Designing a nanobody against a Meloidogyne TDP-43 N-terminal domain-containing protein

The target is a TAR DNA-binding protein 43 N-terminal domain-containing protein from the nematode Meloidogyne, possibly just one domain of it. No structure or binding outcome here has been measured; all are computational estimates.

Target sequence: MSEQRFVKVREDGEIVAVPLSPTGELSLHMLKIAFPRAYGLKYTDQIVPTRPNPSKYLVYFDGKEFFSDPIAGWNGIFEVMCTPPPPSPPRRPMSGILS

Starting nanobody: QVQLQESGGGLVQAGGSLRLSCAASGRSFRSLLMGWYRQAPGKERELVATIFSRGPTYYADSVRGRFTIARDNAKNTVYLQMNSLNPEDTAVYYCNAFVLFSDSDDSSQYWGQGTQVTVSS

A model of the two together, with the target as the first chain:
Amino acid sequence: MSEQRFVKVREDGEIVAVPLSPTGELSLHMLKIAFPRAYGLKYTDQIVPTRPNPSKYLVYFDGKEFFSDPIAGWNGIFEVMCTPPPPSPPRRPMSGILS
Amino acid sequence: QVQLQESGGGLVQAGGSLRLSCAASGRSFRSLLMGWYRQAPGKERELVATIFSRGPTYYADSVRGRFTIARDNAKNTVYLQMNSLNPEDTAVYYCNAFVLFSDSDDSSQYWGQGTQVTVSS
């Protein structure tokens, strides 16, 4: 039936789901579609409650494309790490609106 | 629970177009992610297109530029507009929704029963 897996990711209180690859990794490319400024992924207190300062723990990233092998799997909610927004240039029209 | 119902499949000539619909009904929910998958005979199911709750869309390389996913939140319905179809697009197309009920950390995934798309040469 279904073998698709997802990860729940949060930024500023908003939860978004991102599909995992067929082999169970989270692609940085896919994460950046949901969060264009994403560069990393970290555990939340809810995911790693037994570790000291769990909000400091990064999910393993292979340096190229994939996040993999998180402690305790992909259950729960992860926090996305994003660069700051770029400086405010002249505004551009929004596009890609849902119909 | 939640039910997903696909429609819009059928037989079409190469170069033609179809529009698939997937209507969600049942228990009230917030959709975290909705998408379309397809499975051709003898192949594994593959992600075709997905639309994130924030609005961005993803397309598989094989369909980029030809297919468009869109969502109507008022109707809890997702659409897949398929243009310039070719025989390699022949497959059963499945709707998928990943949902959250209330403020739970738990989530549920639902699949439709599938709709056949057949593209003749």

Numbering is sequential along each chain, not by an antibody scheme. The nanobody's CDR2 lies against the target's strand residues Glu14, Val16 and Pro19 and helix residues Met30, Ile33 and Ala34. CDR1 and CDR3 meet the target's strands around Phe6, Lys8 and Ala17, while the framework reaches its N-terminal Met1 and Gln4. Each variant carries one nanobody substitution and is compared with the template, the best design so far.

Problem 1. Leu32 in CDR1 rests against the target's Lys8, Ile15 and Ala17. What does Leu32Tyr do?

Solution. Predicted binding is greatly reduced, and the variant cannot be placed reliably on the target. The rigid ring may be too bulky for this spot.

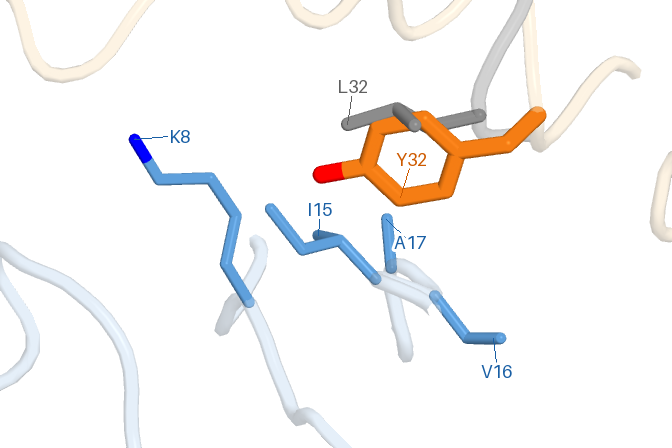
Leu32Tyr, laid onto the earlier pose, with the old side chain gray, the new one orange and the target's Lys8, Ile15, Val16 and Ala17 blue. Here and below, any dashes link polar atoms that lie close in one sampled model; the text counts only contacts that most of the models share.

Problem 2. Asp106 in CDR3 has no lasting contact with the target. How does Asp106Trp fare?

Solution. It is a far poorer predicted binder, with no trustworthy pose. Contacts do not explain this, though exchanging a small charged group for a large ring could disturb the loop.

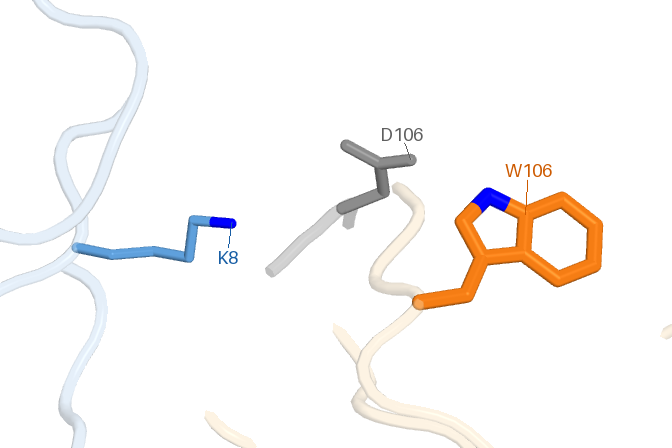
Asp106Trp near the target's Lys8.

Problem 3. Arg54 in CDR2 forms salt bridges with the target's Glu11 and Glu14 and lies along Val16 and Phe35. What follows from Arg54Ile?

Solution. Computed binding goes down, and the pose becomes uncertain. Isoleucine is hydrophobic but shorter and uncharged, so it probably leaves the glutamates without a partner.

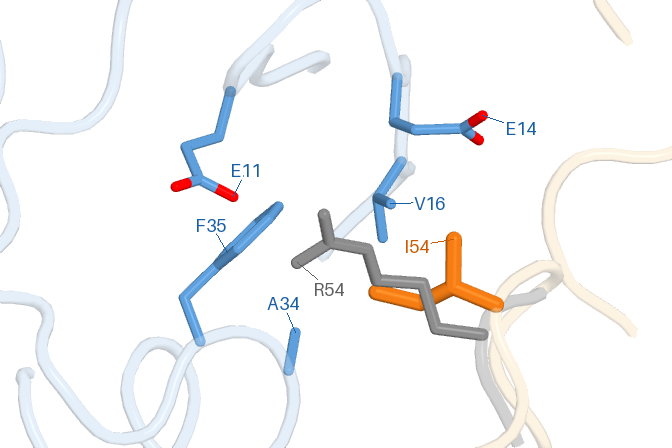
Arg54Ile with the target's Glu11, Glu14, Val16 and Phe35.

Problem 4. Phe52 in CDR2 sits among the target's Val18, Pro19, Met30, Ile33 and Ala34. What is the effect of Phe52Tyr?

Solution. The variant is predicted to bind much worse and finds no dependable placement. The added hydroxyl likely lacks both room and a hydrogen-bond partner in this hydrophobic pocket between strand and helix.

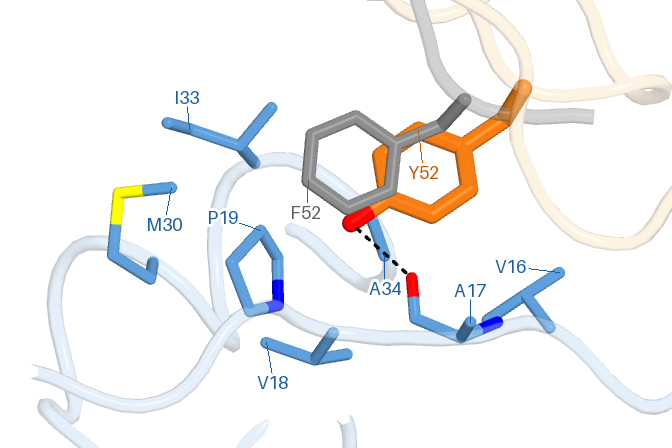
Phe52Tyr among the target's Val18, Pro19, Met30, Ile33 and Ala34.

Problem 5. Leu32 still lies against the target's Lys8, Ile15 and Ala17. What does Leu32Ser do?

Solution. Predicted binding is improved, and this variant becomes the template. Ser32 makes no persistent contact itself, but the nanobody's Leu100 now meets the target's Lys8 and Ile15, and its Leu33 reaches the target's Val18. A small residue seems to make room for its neighbors, which also fits the tyrosine result.

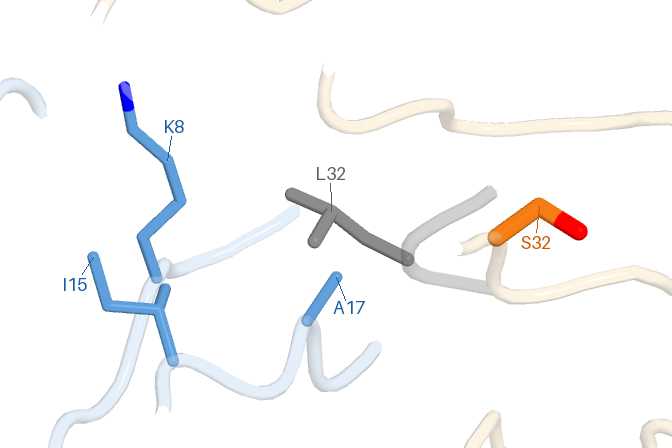
Leu32Ser beside the target's Lys8, Ile15 and Ala17.

Problem 6. Phe52 occupies the pocket formed by the target's Val18, Pro19, Met30, Ile33 and Ala34. How does Phe52Trp compare?

Solution. It comes out far behind in the prediction. Trp52 gains the target's Val16 and a hydrogen bond to the Ala17 backbone, but loses Val18 and Met30. The nanobody's Leu33 and Arg54 also lose the target's Val18 and Phe35, respectively. The larger ring apparently sits differently and unsettles the surrounding fit.

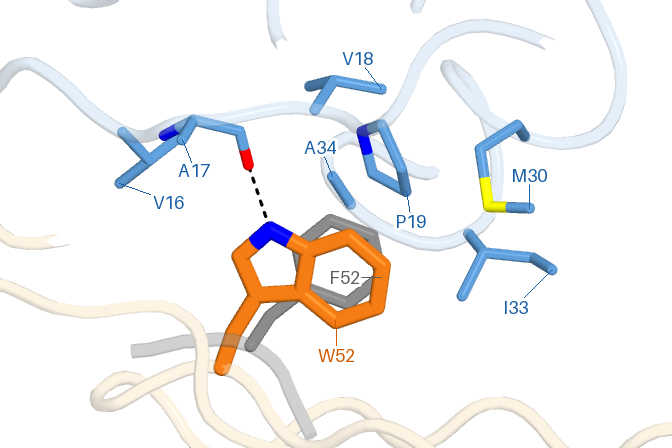
Phe52Trp with the target's Val16, Ala17, Val18, Pro19 and Met30.

Problem 7. Thr57 in CDR2 only grazes the target's Ile33. What happens with Thr57Ala?

Solution. Computed binding drops sharply. Ala57 grazes the same residue, so contacts offer no explanation. The branched threonine may help hold CDR2 in shape.

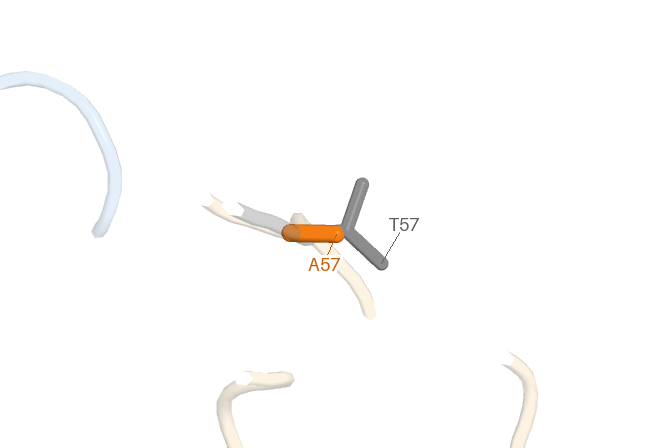
Thr57Ala, with no target residue close enough to draw.

Problem 8. Pro56 in CDR2 leans on Ile33 of the target's helix. What does Pro56Val bring?

Solution. The variant is a poorer predicted binder. Val56 keeps that contact, and the nanobody's Gln109 gains a hydrogen bond to the target's Glu3, but Phe52 loses the target's Met30. Proline's constrained backbone may help seat the loop and its phenylalanine.

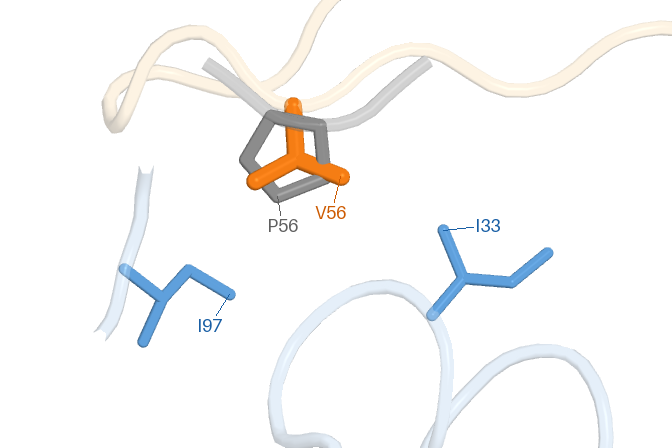
Pro56Val with the target's Ile33 and Ile97.

Problem 9. Asn96, at the base of CDR3, brushes the target's Phe6. How does Asn96Trp fare?

Solution. Predicted binding is greatly reduced, and no reliable pose emerges. There is probably too little space here for tryptophan.

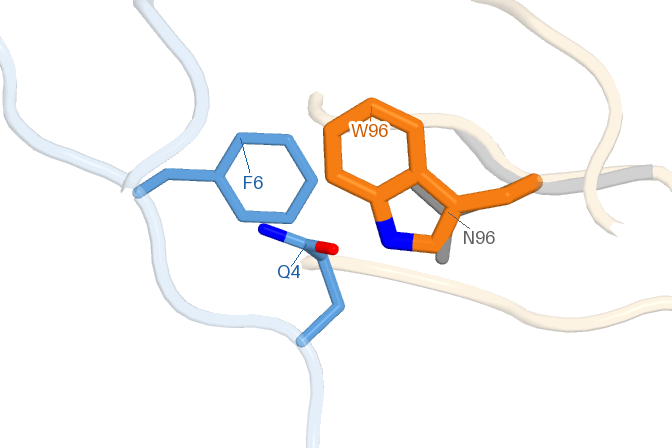
Asn96Trp, laid onto the earlier pose, near the target's Gln4 and Phe6.

Problem 10. Phe52 contacts the target's Val18, Pro19, Met30, Ile33 and Ala34. What is the effect of Phe52His?

Solution. This variant is predicted to bind far worse, and its placement is uncertain. Histidine keeps a flat ring, but its polar nitrogens likely suit these nonpolar surroundings poorly.

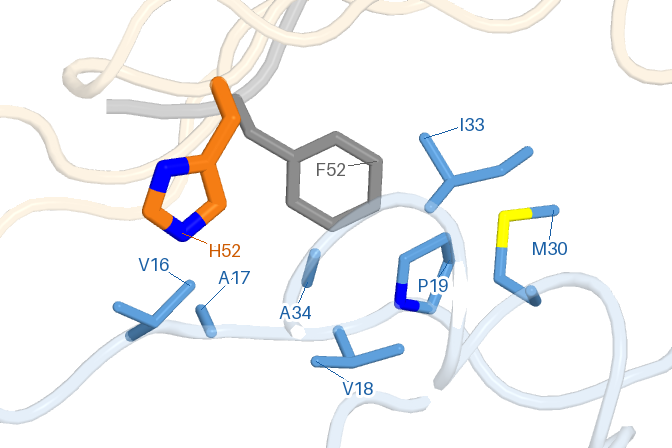
Phe52His, laid onto the earlier pose, among the target's Val18, Pro19, Met30, Ile33 and Ala34.

Problem 11. Ser102 in CDR3 has no consistent contact with the target. What does Ser102Asp do?

Solution. Computed binding goes up, and the template now carries Leu32Ser/Ser102Asp. Asp102 makes no consistent contact either, so the cause is unclear. An effect on loop shape or longer-range electrostatics is possible.

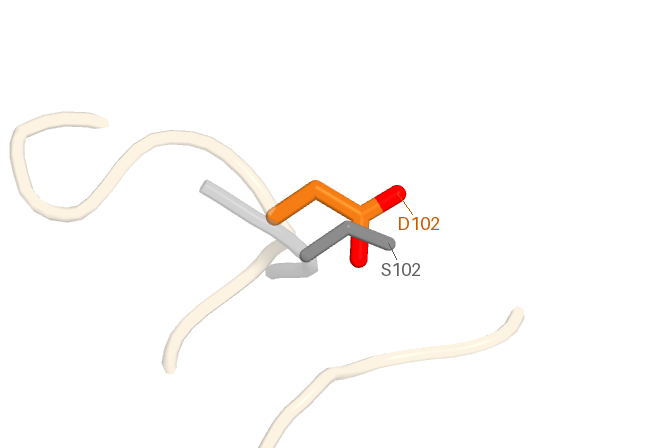
Ser102Asp, with no target residue near enough to show.

Problem 12. Phe52 bridges the target's Val18 and Pro19 and its helix residues Met30, Ile33 and Ala34. What follows from Phe52Ser?

Solution. The variant falls far behind in the prediction and has no credible pose. Serine would leave the pocket largely empty. Together with tyrosine, tryptophan and histidine, this suggests that both the size and the nonpolar character of phenylalanine matter.

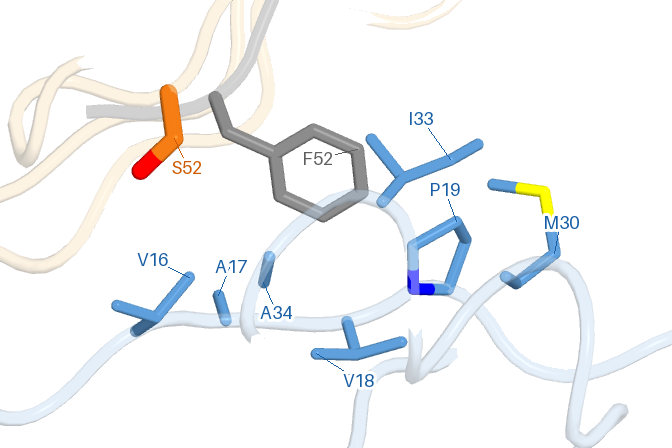
Phe52Ser among the target's Val18, Pro19, Met30, Ile33 and Ala34.

Problem 13. Asn96 makes only glancing contact with the target's Phe6. How does Asn96Asp compare?

Solution. It is a much poorer predicted binder. Asp96 forms a salt bridge with the target's Arg5, and the nanobody's Trp111 and Leu47 gain the target's Arg5 and Pro19, respectively. However, the nanobody's Tyr37 loses its hydrogen bond and packing with the target's Gln4, and Leu33 loses the target's Val18. The new charge pair seems to pull the interface into a less favorable arrangement.

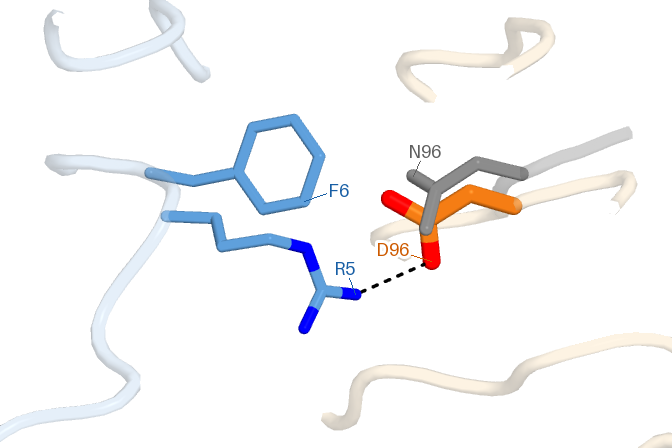
Asn96Asp with the target's Arg5 and Phe6.

Problem 14. Leu33 in CDR1 lies against the target's Phe6, Ala17, Val18 and Pro19. What happens with Leu33Phe?

Solution. Computed binding goes down steeply, and the pose is no longer dependable. The ring probably crowds the target's strands.

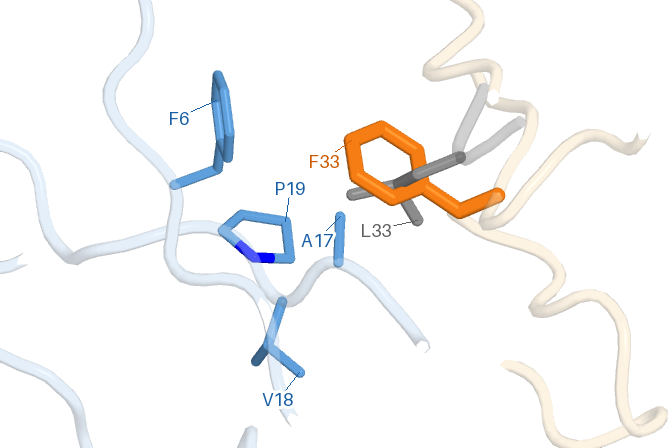
Leu33Phe against the target's Phe6, Ala17, Val18 and Pro19.

Problem 15. Pro56 rests on the target's Ile33. What does Pro56Phe do?

Solution. Predicted binding is heavily reduced. Phe56 touches the target's Ala34 instead of Ile33. Like valine, it removes proline's backbone constraint, and its bulk may account for the larger loss.

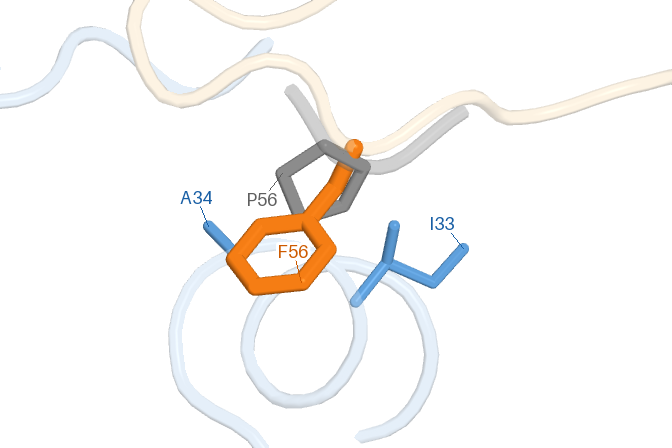
Pro56Phe beside the target's Ile33 and Ala34.

Problem 16. Leu33 contacts the target's Phe6, Ala17, Val18 and Pro19. How does Leu33Thr fare?

Solution. The variant is predicted to bind better, and the template becomes Leu32Ser/Leu33Thr/Ser102Asp. Thr33 gives up the target's Val18 and Pro19 but keeps Phe6 and Ala17, adding a hydrogen bond to the Ala17 backbone. The nanobody's Phe52 also gains the target's Val16. Threonine likely suits this tight spot because it is compact and offers both a methyl for packing and a hydroxyl for the strand's backbone.

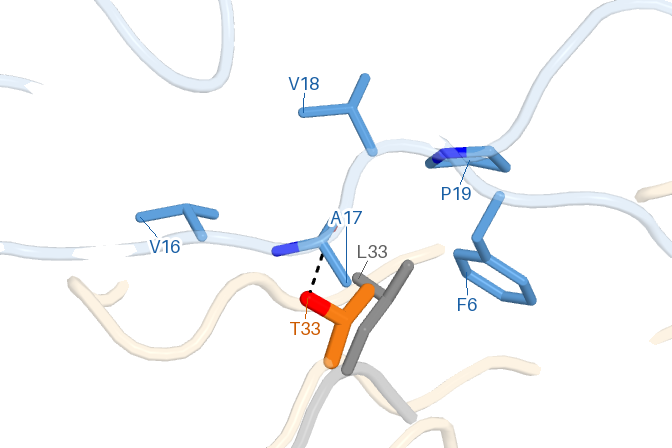
Leu33Thr with the target's Phe6, Val16, Ala17, Val18 and Pro19.

Problem 17. Ser53 in CDR2 just skims the target's Val16. What is the effect of Ser53Phe?

Solution. Predicted binding is essentially unchanged, and the template stays. Phe53 makes no lasting contact, so the ring presumably points away from the interface.

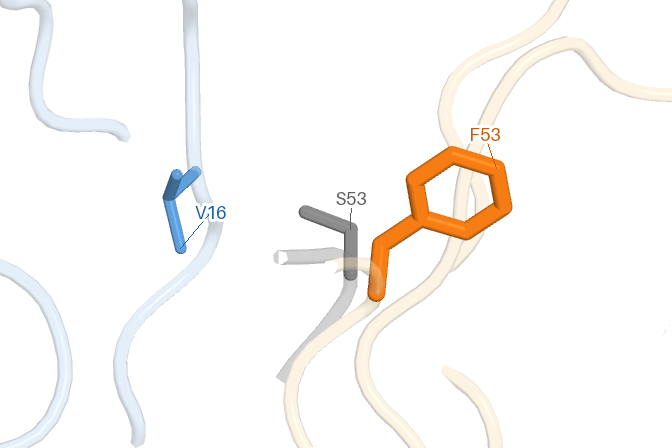
Ser53Phe near the target's Val16.

Problem 18. Asp105 in CDR3 lightly touches the target's Lys8 and Ile77. What does Asp105Gln do?

Solution. It comes out about level in the prediction and is not carried forward. Gln105 has no persistent contact, suggesting that the aspartate's charge contributes little.

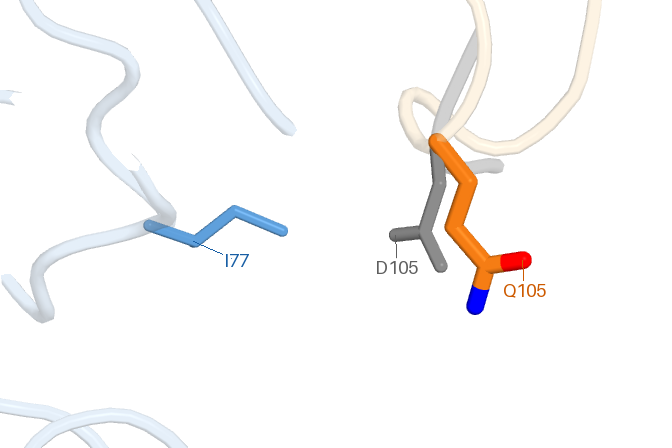
Asp105Gln near the target's Ile77.

The best design is Leu32Ser/Leu33Thr/Ser102Asp, a far better predicted binder than the start, with a confidently modelled interface.

Final sequence: QVQLQESGGGLVQAGGSLRLSCAASGRSFRSSTMGWYRQAPGKERELVATIFSRGPTYYADSVRGRFTIARDNAKNTVYLQMNSLNPEDTAVYYCNAFVLFDDSDDSSQYWGQGTQVTVSS

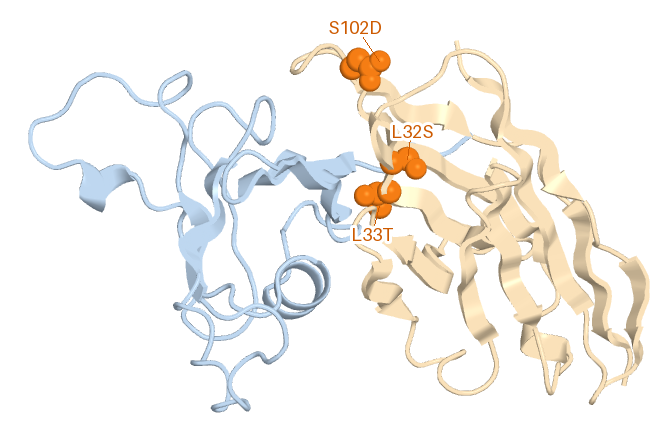
The final complex, with the target pale blue, the nanobody pale orange and the side chains that differ from the start as orange spheres.

For this target, the predictions favor a CDR2 with Phe52 in the hydrophobic pocket, Arg54 paired with the target's Glu11 and Glu14, and Pro56 and Thr57 retained beside the helix. In CDR1 they favor small residues: Ser32, which appears to let Leu100 reach the target's Lys8 and Ile15, and Thr33, which hydrogen bonds to the target's Ala17 backbone. Asp102 is favored for reasons the contacts do not reveal.

Other modelled contacts are untested by substitution. The nanobody's Tyr58 lies on the target's helix, Phe98 covers the target's Phe6, Lys8 and Ala17, and Ser107 hydrogen bonds to that lysine. The nanobody's Tyr37, Arg45, Gln109 and Trp111 hold the target's N-terminus.

The predictions argue against large aromatics at nanobody positions 32, 33, 56, 96 and 106, against aspartate at 96, and against every replacement tried for Phe52. Positions 53 and 105 tolerate the substitutions tried. A new hydrogen bond or salt bridge is not enough if it comes at the expense of the surrounding fit.